# Side-chain requirements of a minibinder against a MarR family regulator

A valine near the start of a helix sat at the centre of the chosen site on the target, a MarR family transcriptional regulator from Alphaproteobacteria. Basic side chains flanked it on one side, and acidic ones lay further along the helix. A helical minibinder of 93 residues was varied against this surface. All structures and effects described here came from calculation, and none from experiment.

Target sequence: MEFELSGHAGLKLWKQALTNIVFKKGPDLTTRQLSVLLIVFLEPKKHTVRGLAASLNVSKPVITRCIDSLSIQGLVKRVRDEEDRRSVLIQRTVKGAVFLTDFAELIEKSYLENQVKLNNI

Starting binder sequence: GAEEIYRALAEGMRRLRAEIERALAEAETPEGKEILRIFLEELGGLEARLRRARGASERRLRKIGDDLAELTRAFPPMTERIRRREEERRRRQ

Here is the predicted structure of the unmutated complex.
Amino acid sequence: MEFELSGHAGLKLWKQALTNIVFKKGPDLTTRQLSVLLIVFLEPKKHTVRGLAASLNVSKPVITRCIDSLSIQGLVKRVRDEEDRRSVLIQRTVKGAVFLTDFAELIEKSYLENQVKLNNI
Amino acid sequence: GAEEIYRALAEGMRRLRAEIERALAEAETPEGKEILRIFLEELGGLEARLRRARGASERRLRKIGDDLAELTRAFPPMTERIRRREEERRRRQ
């Protein structure tokens, strides 16, 4: 029998990960900012403001504000496309990778702790 | 001068690239490899900035140098973190 991730179990993992980020005084990102960050890091393609706006079904100015905020925090940066120098890409940064790795490790820890509790009940 | 700064930056970038590529070849996990690829992406951006800065002022070159120094400083702690994760994974198996 495969383990199923119920909606409530998913919410508990999400809650545990987010509250730990707050506890460790990590970046305080809006839902839109976090979504943009995750898309940029997890989808292996060139990212533009236009492409991100289409992905999230929001306006380009909304994405521009998200990118400005993320860039100020060093989590992404704007770079010129070497293949089309008139085009601006949203590039991953090492600082952004560190943040998302921390986030991923907190999710993993929360998942493992939930499995231990289930086994010990 | 500017030309000396340019050459020093190019050499520093070559050294860091070799270190990252060696670490990537040794990495055991997909997660560790992906982090190292992000280091290569950021370094590639700096390399492109340096190429475009040929003949630039010392101030512009020093700004590239500051970013290179920050990336270089971030690398050893991250490789140690990757190594620790690989050891933890092996213990669980």
């Amino acid at each position: 029998m495969e383990f199923e991730l119920s909606g409530h179990a998913g919410l508990k993992l999400w809650k545990q990960a987010l509250t730990n980020i707050v506890f460790k005084k990590g970046p305080d990102l809006t839902t839109r900012q976090l979504s943009v960050l995750l898309i940029v890091f997890l989808e292996p393609k060139k990212h533009t403001v236009r492409g991100l706006a289409a992905s999230l079904n929001v306006s380009k100015p909304v994405i521009t504000r998200c990118i400005d905020s993320l860039s100020i925090q060093g989590l992404v940066k704007r770079v010129r496309d070497e293949e089309d120098r008139r085009s601006v890409l949203i590039q991953r940064t090492v600082k952004g990778a560190v943040f998302l790795t921390d986030f991923a490790e907190l999710i993993e820890k929360s998942y493992l702790e939930n499995q231990v509790k289930l086994n010990n009940i | 001068g500017a030309e000396e700064i340019y050459r020093a930056l190019a050499e520093g970038m070559r050294r860091l690239r070799a270190e990252i590529e060696r670490a990537l070849a040794e990495a055991e996990t997909p997660e560790g490899k992906e982090i190292l690829r992000i280091f290569l992406e950021e370094l590639g951006g700096l390399e492109a900035r340096l190429r475009r800065a040929r003949g630039a002022s010392e101030r512009r070159l020093r700004k590239i140098g500051d970013d290179l120094a920050e990336l270089t400083r971030a690398f050893p702690p991250m490789t140690e973190r990757i190594r620790r994760r690989e050891e933890e994974r092996r213990r669980r198996q």

At the outset, the binder's second helix covered target Val94 and paired with target Lys77, Glu82 and Arg92. Its third helix followed the target helix from Val94 to Glu108.

1. The first design introduced Ala74Tyr in the third helix, where alanine had only grazed target Val94. Association was predicted to be favored over that of the starting binder. The tyrosine packed against target Val94 and Val98, and covering this nonpolar patch probably outweighed the loss of a salt bridge from binder Arg92 to target Glu108. This became the best design so far.

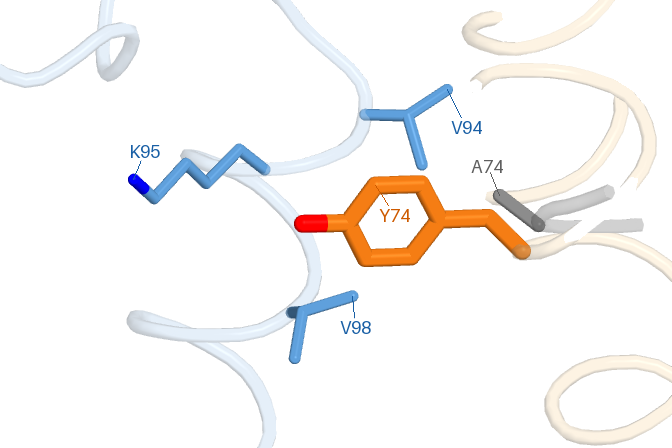
Ala74Tyr beside target Val94, Lys95 and Val98, with the old side chain gray, the new one orange and target residues blue. These views use one predicted model apiece and draw its polar contacts as dashes; a bond that most other predictions lack is treated as absent in the text.

2. Phe39Leu and Met78Phe altered residues of the second and third helices that rested on target Val94 and Val98, respectively. In the model, the pair appeared to impair binding severely. No reliable complex emerged, so neither swap could be blamed individually. Both preserved hydrophobicity, which suggested that shape also mattered here.

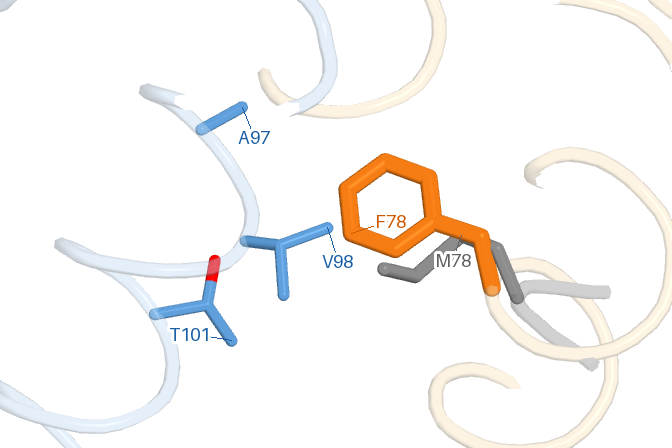
Met78Phe with target Ala97, Val98 and Thr101.

3. Glu34Asp and Gly45Ser both fell in the second helix, where Glu34 formed a salt bridge with target Arg92 and Gly45 had no stable contact. With both in the sequence, predicted affinity was higher. Asp34 kept the bridge and Ser45 hydrogen-bonded to target Gln91, although binder Ile38 left target Ala97. The added bond was a plausible cause, but the swaps were not separated. Both entered the best design so far.

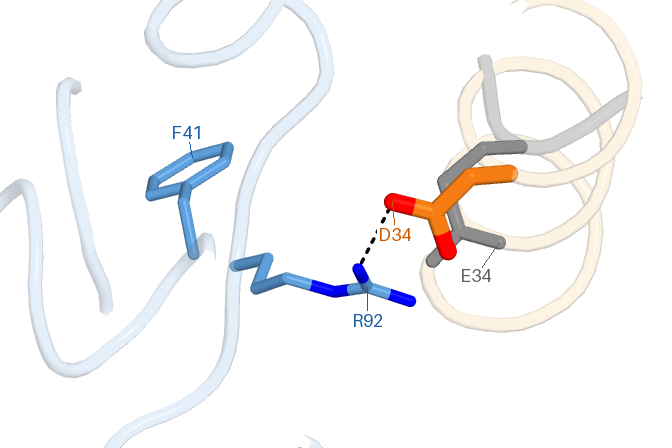
Glu34Asp with target Phe41 and Arg92.

4. Asp34Ser and Arg52Met replaced the salt-bridge partners of target Arg92 and Glu82, while Arg92Leu changed a third-helix residue that brushed target Glu108 and Leu112. Computed association was disfavored relative to the best design so far. Ser34 and Met52 only skimmed target Arg92 and Arg85, respectively, and Leu92 made no lasting contact. A new backbone hydrogen bond between binder Glu41 and target Gln91 apparently did not make up for the lost ion pairs.

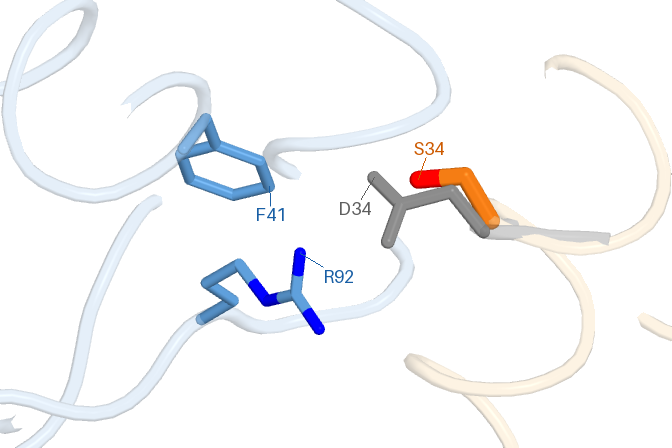
Asp34Ser with target Phe41 and Arg92.

5. Ser45Val was combined with Arg81Ala. The serine had bonded to target Gln91, and the third-helix arginine had lain on target Thr101 while bridging to Asp102 and Glu105. The swaps appeared to weaken modelled binding greatly. Val45 packed on target Val79 but had no hydroxyl for Gln91, and Ala81 lost hold of the target. Either loss of polar contact could have contributed.

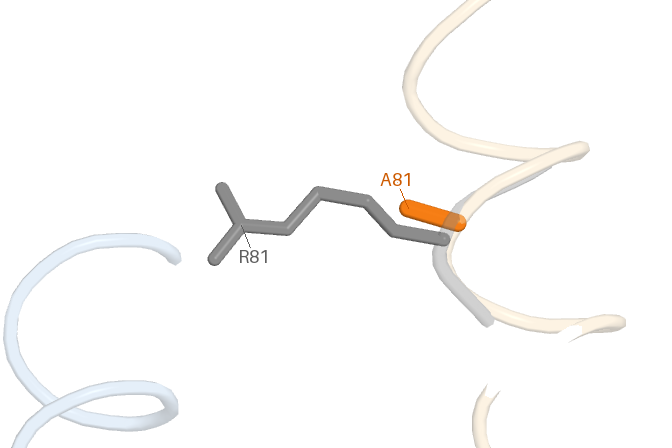
Arg81Ala, with the old binder laid onto the new pose and no target residue close enough to be drawn.

6. The next design carried Glu41Ile, Arg52Asn and Tyr74Leu. The old residues had paired with target Arg92, paired with Glu82, and covered Val94 and Val98, respectively. Expected affinity was lower. Ile41 grazed target Gln91, Asn52 found no partner, and Leu74 reached only Val94. Binder Asp34 and Glu42 also lost their bridges to target Arg92 and Lys77, so the cost probably reflected both poorer charge pairing and reduced packing.

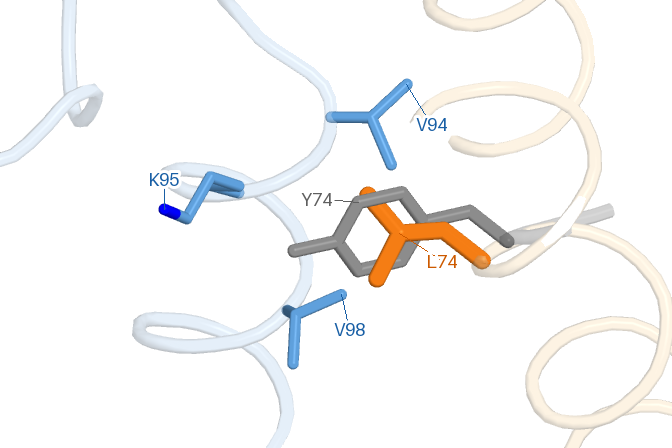
Tyr74Leu with target Val94, Lys95 and Val98.

7. Phe39Tyr added a hydroxyl to the ring lying on target Val94. Predicted association was less favorable than for the best design so far. Tyr39 still met the valine, but binder Ile38 and Glu42 no longer packed on it, and Tyr74 left target Val98. Despite gains at target Gln91, Ala97 and Glu105, the hydroxyl seemed to have unsettled the central packing.

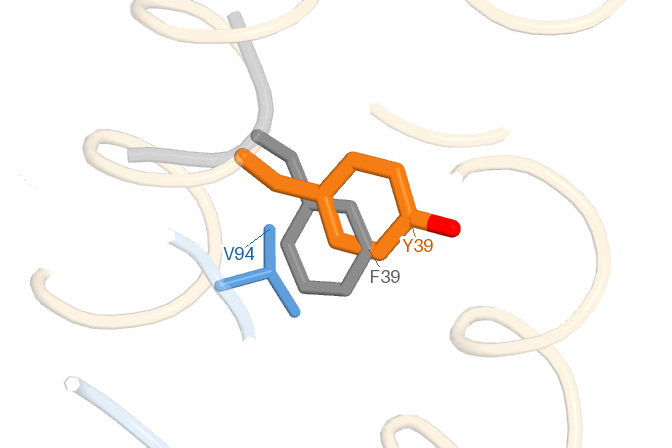
Phe39Tyr with target Val94.

8. Arg85Lys changed a third-helix residue that formed a salt bridge with target Glu108. It appeared to have essentially no effect on computed binding. Lysine made the same bridge, suggesting that either cation could serve. The arginine was retained.

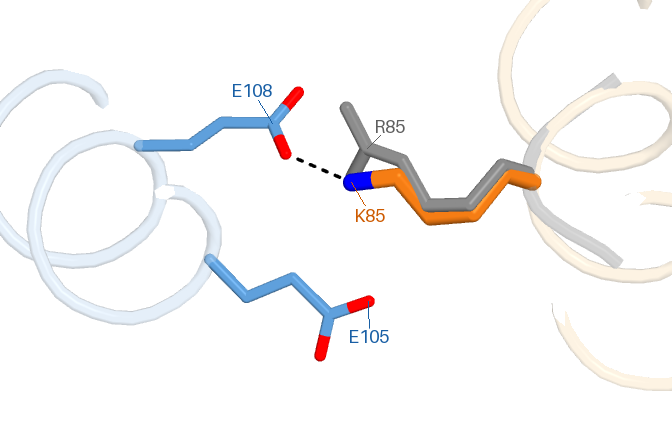
Arg85Lys with target Glu105 and Glu108.

9. Phe39Trp, Glu42Leu and Arg81Gln were made together. Phe39 had rested on target Val94, and Arg81 had engaged Thr101, Asp102 and Glu105. Glu42, in the second helix, had bridged to target Lys77, packed on Thr93 and Val94, and hydrogen-bonded to the Val94 backbone. Predicted affinity was far lower, and the binder could not be placed with confidence. Crowding by the larger ring and the loss of charge on both helices were possible causes.

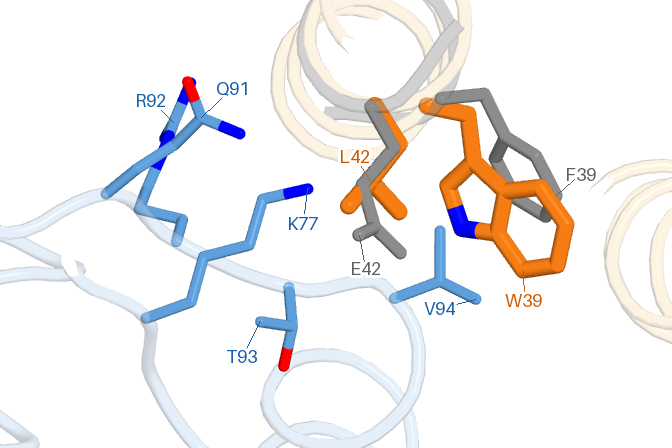
Glu42Leu and Phe39Trp laid onto the earlier design's pose, with target Lys77, Arg92, Thr93 and Val94.

10. Asp34Glu lengthened a partner of target Arg92, Ile38Leu reshaped a second-helix residue nestled among target Phe41, Arg92, Thr93 and Val94, and Glu86Arg changed a third-helix position without stable contacts. Modelled association was strongly disfavored relative to the best design so far. Glu34 kept its bridge and Arg86 remained unengaged, but Leu38 packed only on target Arg92. Binder Glu41 switched from target Arg92 to Lys77, Glu42 lost Lys77, and Ser45 lost Gln91. Although the third helix gained some packing, leucine's different branching may have shifted the second helix.

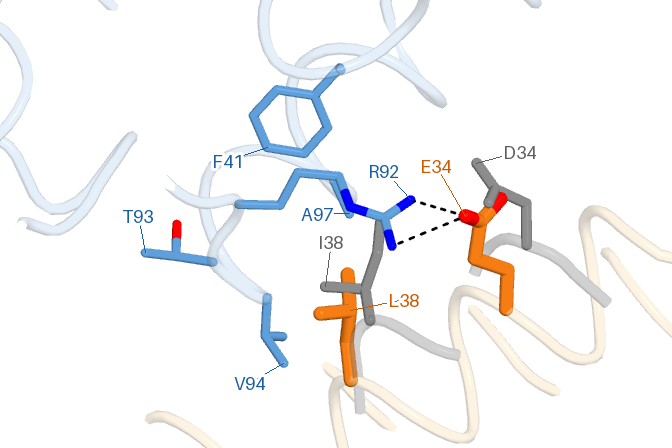
Ile38Leu and Asp34Glu with target Phe41, Arg92, Thr93, Val94 and Ala97.

11. Arg92Lys altered the binder's penultimate residue, which lightly touched target Glu108 and Leu112. It appeared to leave predicted binding about the same. The lysine formed no persistent contact, implying that this position contributed little, and the swap was not kept.

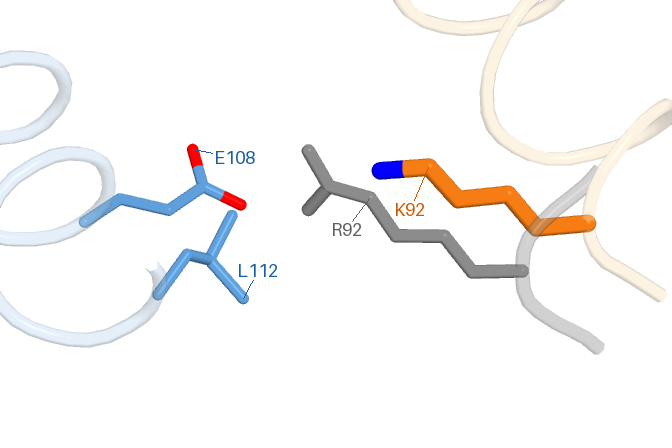
Binder swap Arg92Lys with target Glu108 and Leu112.

12. Glu42Asp shortened the acid spanning target Lys77, Thr93 and Val94, and Ser45Lys replaced the partner of Gln91. With both present, computed affinity was much lower. Asp42 kept its packing and backbone hydrogen bond but lost the bridge to Lys77. Lys45 still bonded to Gln91 and also packed on target Val79, and packing was added elsewhere at Ala97 and Thr101. The shorter acid, or a new positive charge near Lys77, may have been responsible.

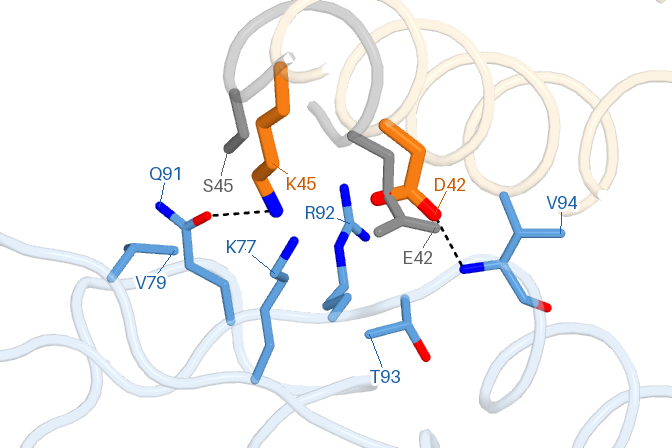
Glu42Asp and Ser45Lys with target Lys77, Val79, Gln91, Thr93 and Val94.

13. Ile35Met and Phe39Val changed second-helix residues that skimmed target Thr101 and packed on Val94, respectively. Association was predicted to be disfavored relative to the best design so far. Met35 packed on Thr101 and Val39 still met Val94, but binder Met78 left target Val98. Binder Arg49 and Arg52 also approached the like charges of target Lys77 and Arg80. Removing the ring may have let the helices settle less favorably.

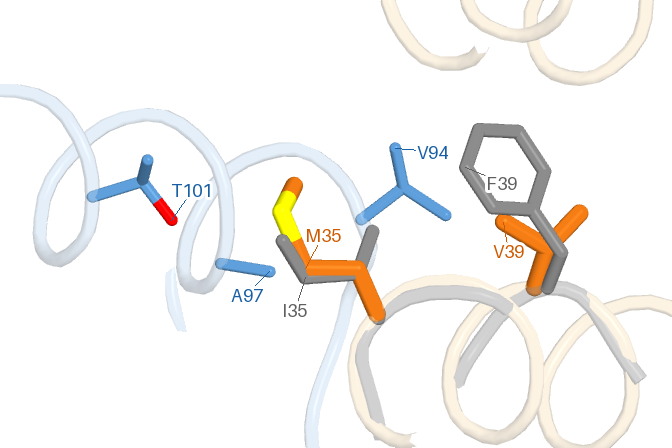
Phe39Val and Ile35Met with target Val94, Ala97 and Thr101.

14. Arg81Gln was made alone, replacing the side chain that lay across target Thr101 and paired with Asp102 and Glu105. It appeared to impair modelled binding severely. The shorter, neutral glutamine made only glancing contact with these residues. The acidic patch thus seemed to need a long cation, and losing Arg81 could by itself have accounted for designs 5 and 9.

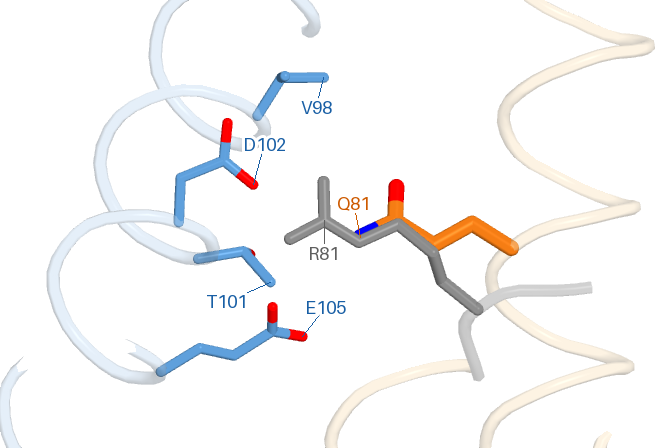
Arg81Gln with target Val98, Thr101, Asp102 and Glu105.

15. Ile38Val trimmed the residue set against target Phe41, Arg92, Thr93 and Val94. In the third helix, Leu71Ile changed a residue packed on Val94, and Pro76Ala one without stable contacts. Expected affinity was higher. Val38 exchanged target Phe41 for Ala97, Ile71 only brushed Val94, and Ala76 remained unengaged, while binder Arg85 gained packing on target Glu105. Valine preserved isoleucine's β-branching, and removing proline may have regularized the helix, but no swap could be credited alone. All three joined the best design so far.

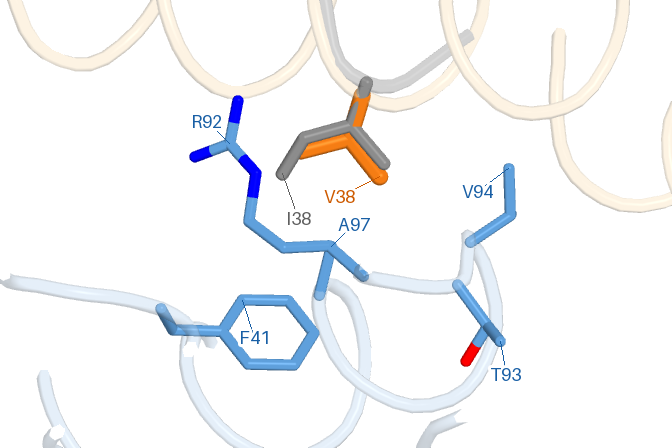
Ile38Val with target Phe41, Arg92, Thr93, Val94 and Ala97.

16. Phe39Leu and Glu42Tyr replaced the ring on target Val94 and the acid engaging Lys77, Thr93 and Val94. They came with Glu70Met, at a third-helix position grazing target Lys95. Computed association was far less favorable than for the best design so far, and no trustworthy arrangement was found. Tyrosine could not have supplied the charge for Lys77, though Phe39Leu, shared with design 2, was also suspect.

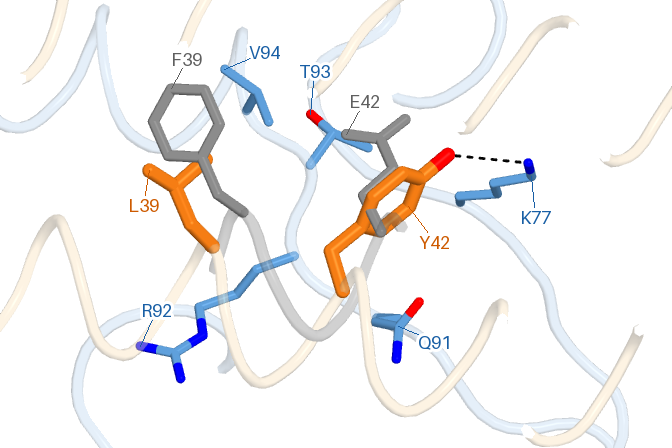
Glu42Tyr and Phe39Leu with target Lys77, Arg92, Thr93 and Val94.

17. Leu36Tyr changed a second-helix residue with no lasting target contact, and Arg85Lys replaced an arginine now bridging to target Glu105 and Glu108. The pair appeared to have little effect on predicted binding. Tyr36 remained unengaged and Lys85 kept only Glu108, suggesting that the link from this position to Glu105 was dispensable. Neither swap was adopted.

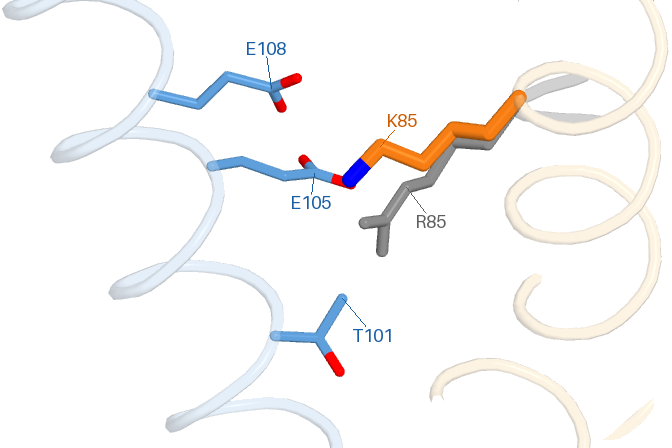
Arg85Lys with target Thr101, Glu105 and Glu108.

18. Glu41Gln, Glu42Leu and Arg81Met neutralized the partners of target Arg92, of Lys77, and of Asp102 and Glu105, respectively. Predicted affinity was far lower, and no dependable complex was obtained. Similar bulk apparently could not substitute for charge, although the loss of Arg81 alone might have explained the decline.

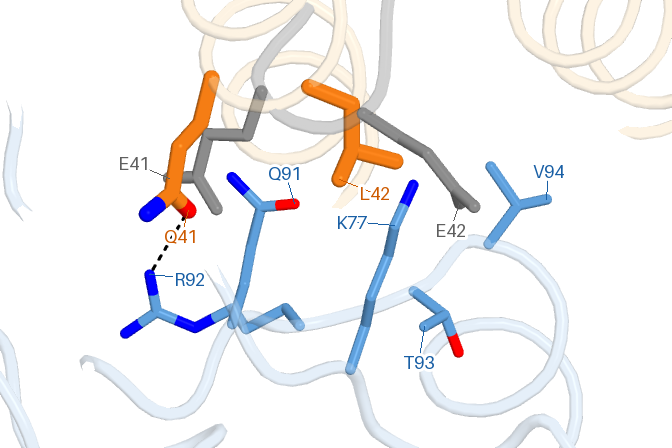
Glu42Leu and Glu41Gln with target Lys77, Gln91, Arg92, Thr93 and Val94.

Design 15 was the best overall, carrying Glu34Asp, Ile38Val, Gly45Ser, Leu71Ile, Ala74Tyr and Pro76Ala. Its interface was modelled with confidence, and it was predicted to bind far better than the starting binder.

Final binder sequence: GAEEIYRALAEGMRRLRAEIERALAEAETPEGKDILRVFLEELGSLEARLRRARGASERRLRKIGDDLAEITRYFAPMTERIRRREEERRRRQ

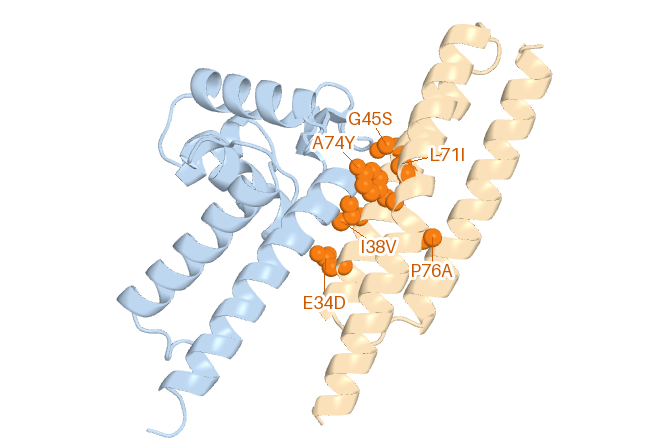
The final complex, with the target pale blue, the binder pale orange and side chains differing from the start shown as orange spheres.

The predictions favored a closely fitted nonpolar centre over target Val94 and Val98, bordered by complementary charges. Single swaps gave the clearest evidence: tyrosine was preferred to alanine at binder position 74, phenylalanine to tyrosine at 39, and arginine, by a wide margin, to glutamine at 81, facing target Asp102 and Glu105. Position 85 accepted arginine or lysine opposite target Glu108, and binder position 92 mattered little.

Combined swaps pointed less firmly to a β-branched residue at binder position 38, methionine at 78, serine at 45 for target Gln91, and arginine at 52 for target Glu82. They also favored acids at 34 and 41 for target Arg92, and a glutamate at 42 to reach both target Lys77 and the Val94 backbone. The changes to avoid, by these predictions, were neutralizing Arg81, shortening or neutralizing Glu42, replacing Phe39, and trading the surrounding salt bridges for uncharged side chains.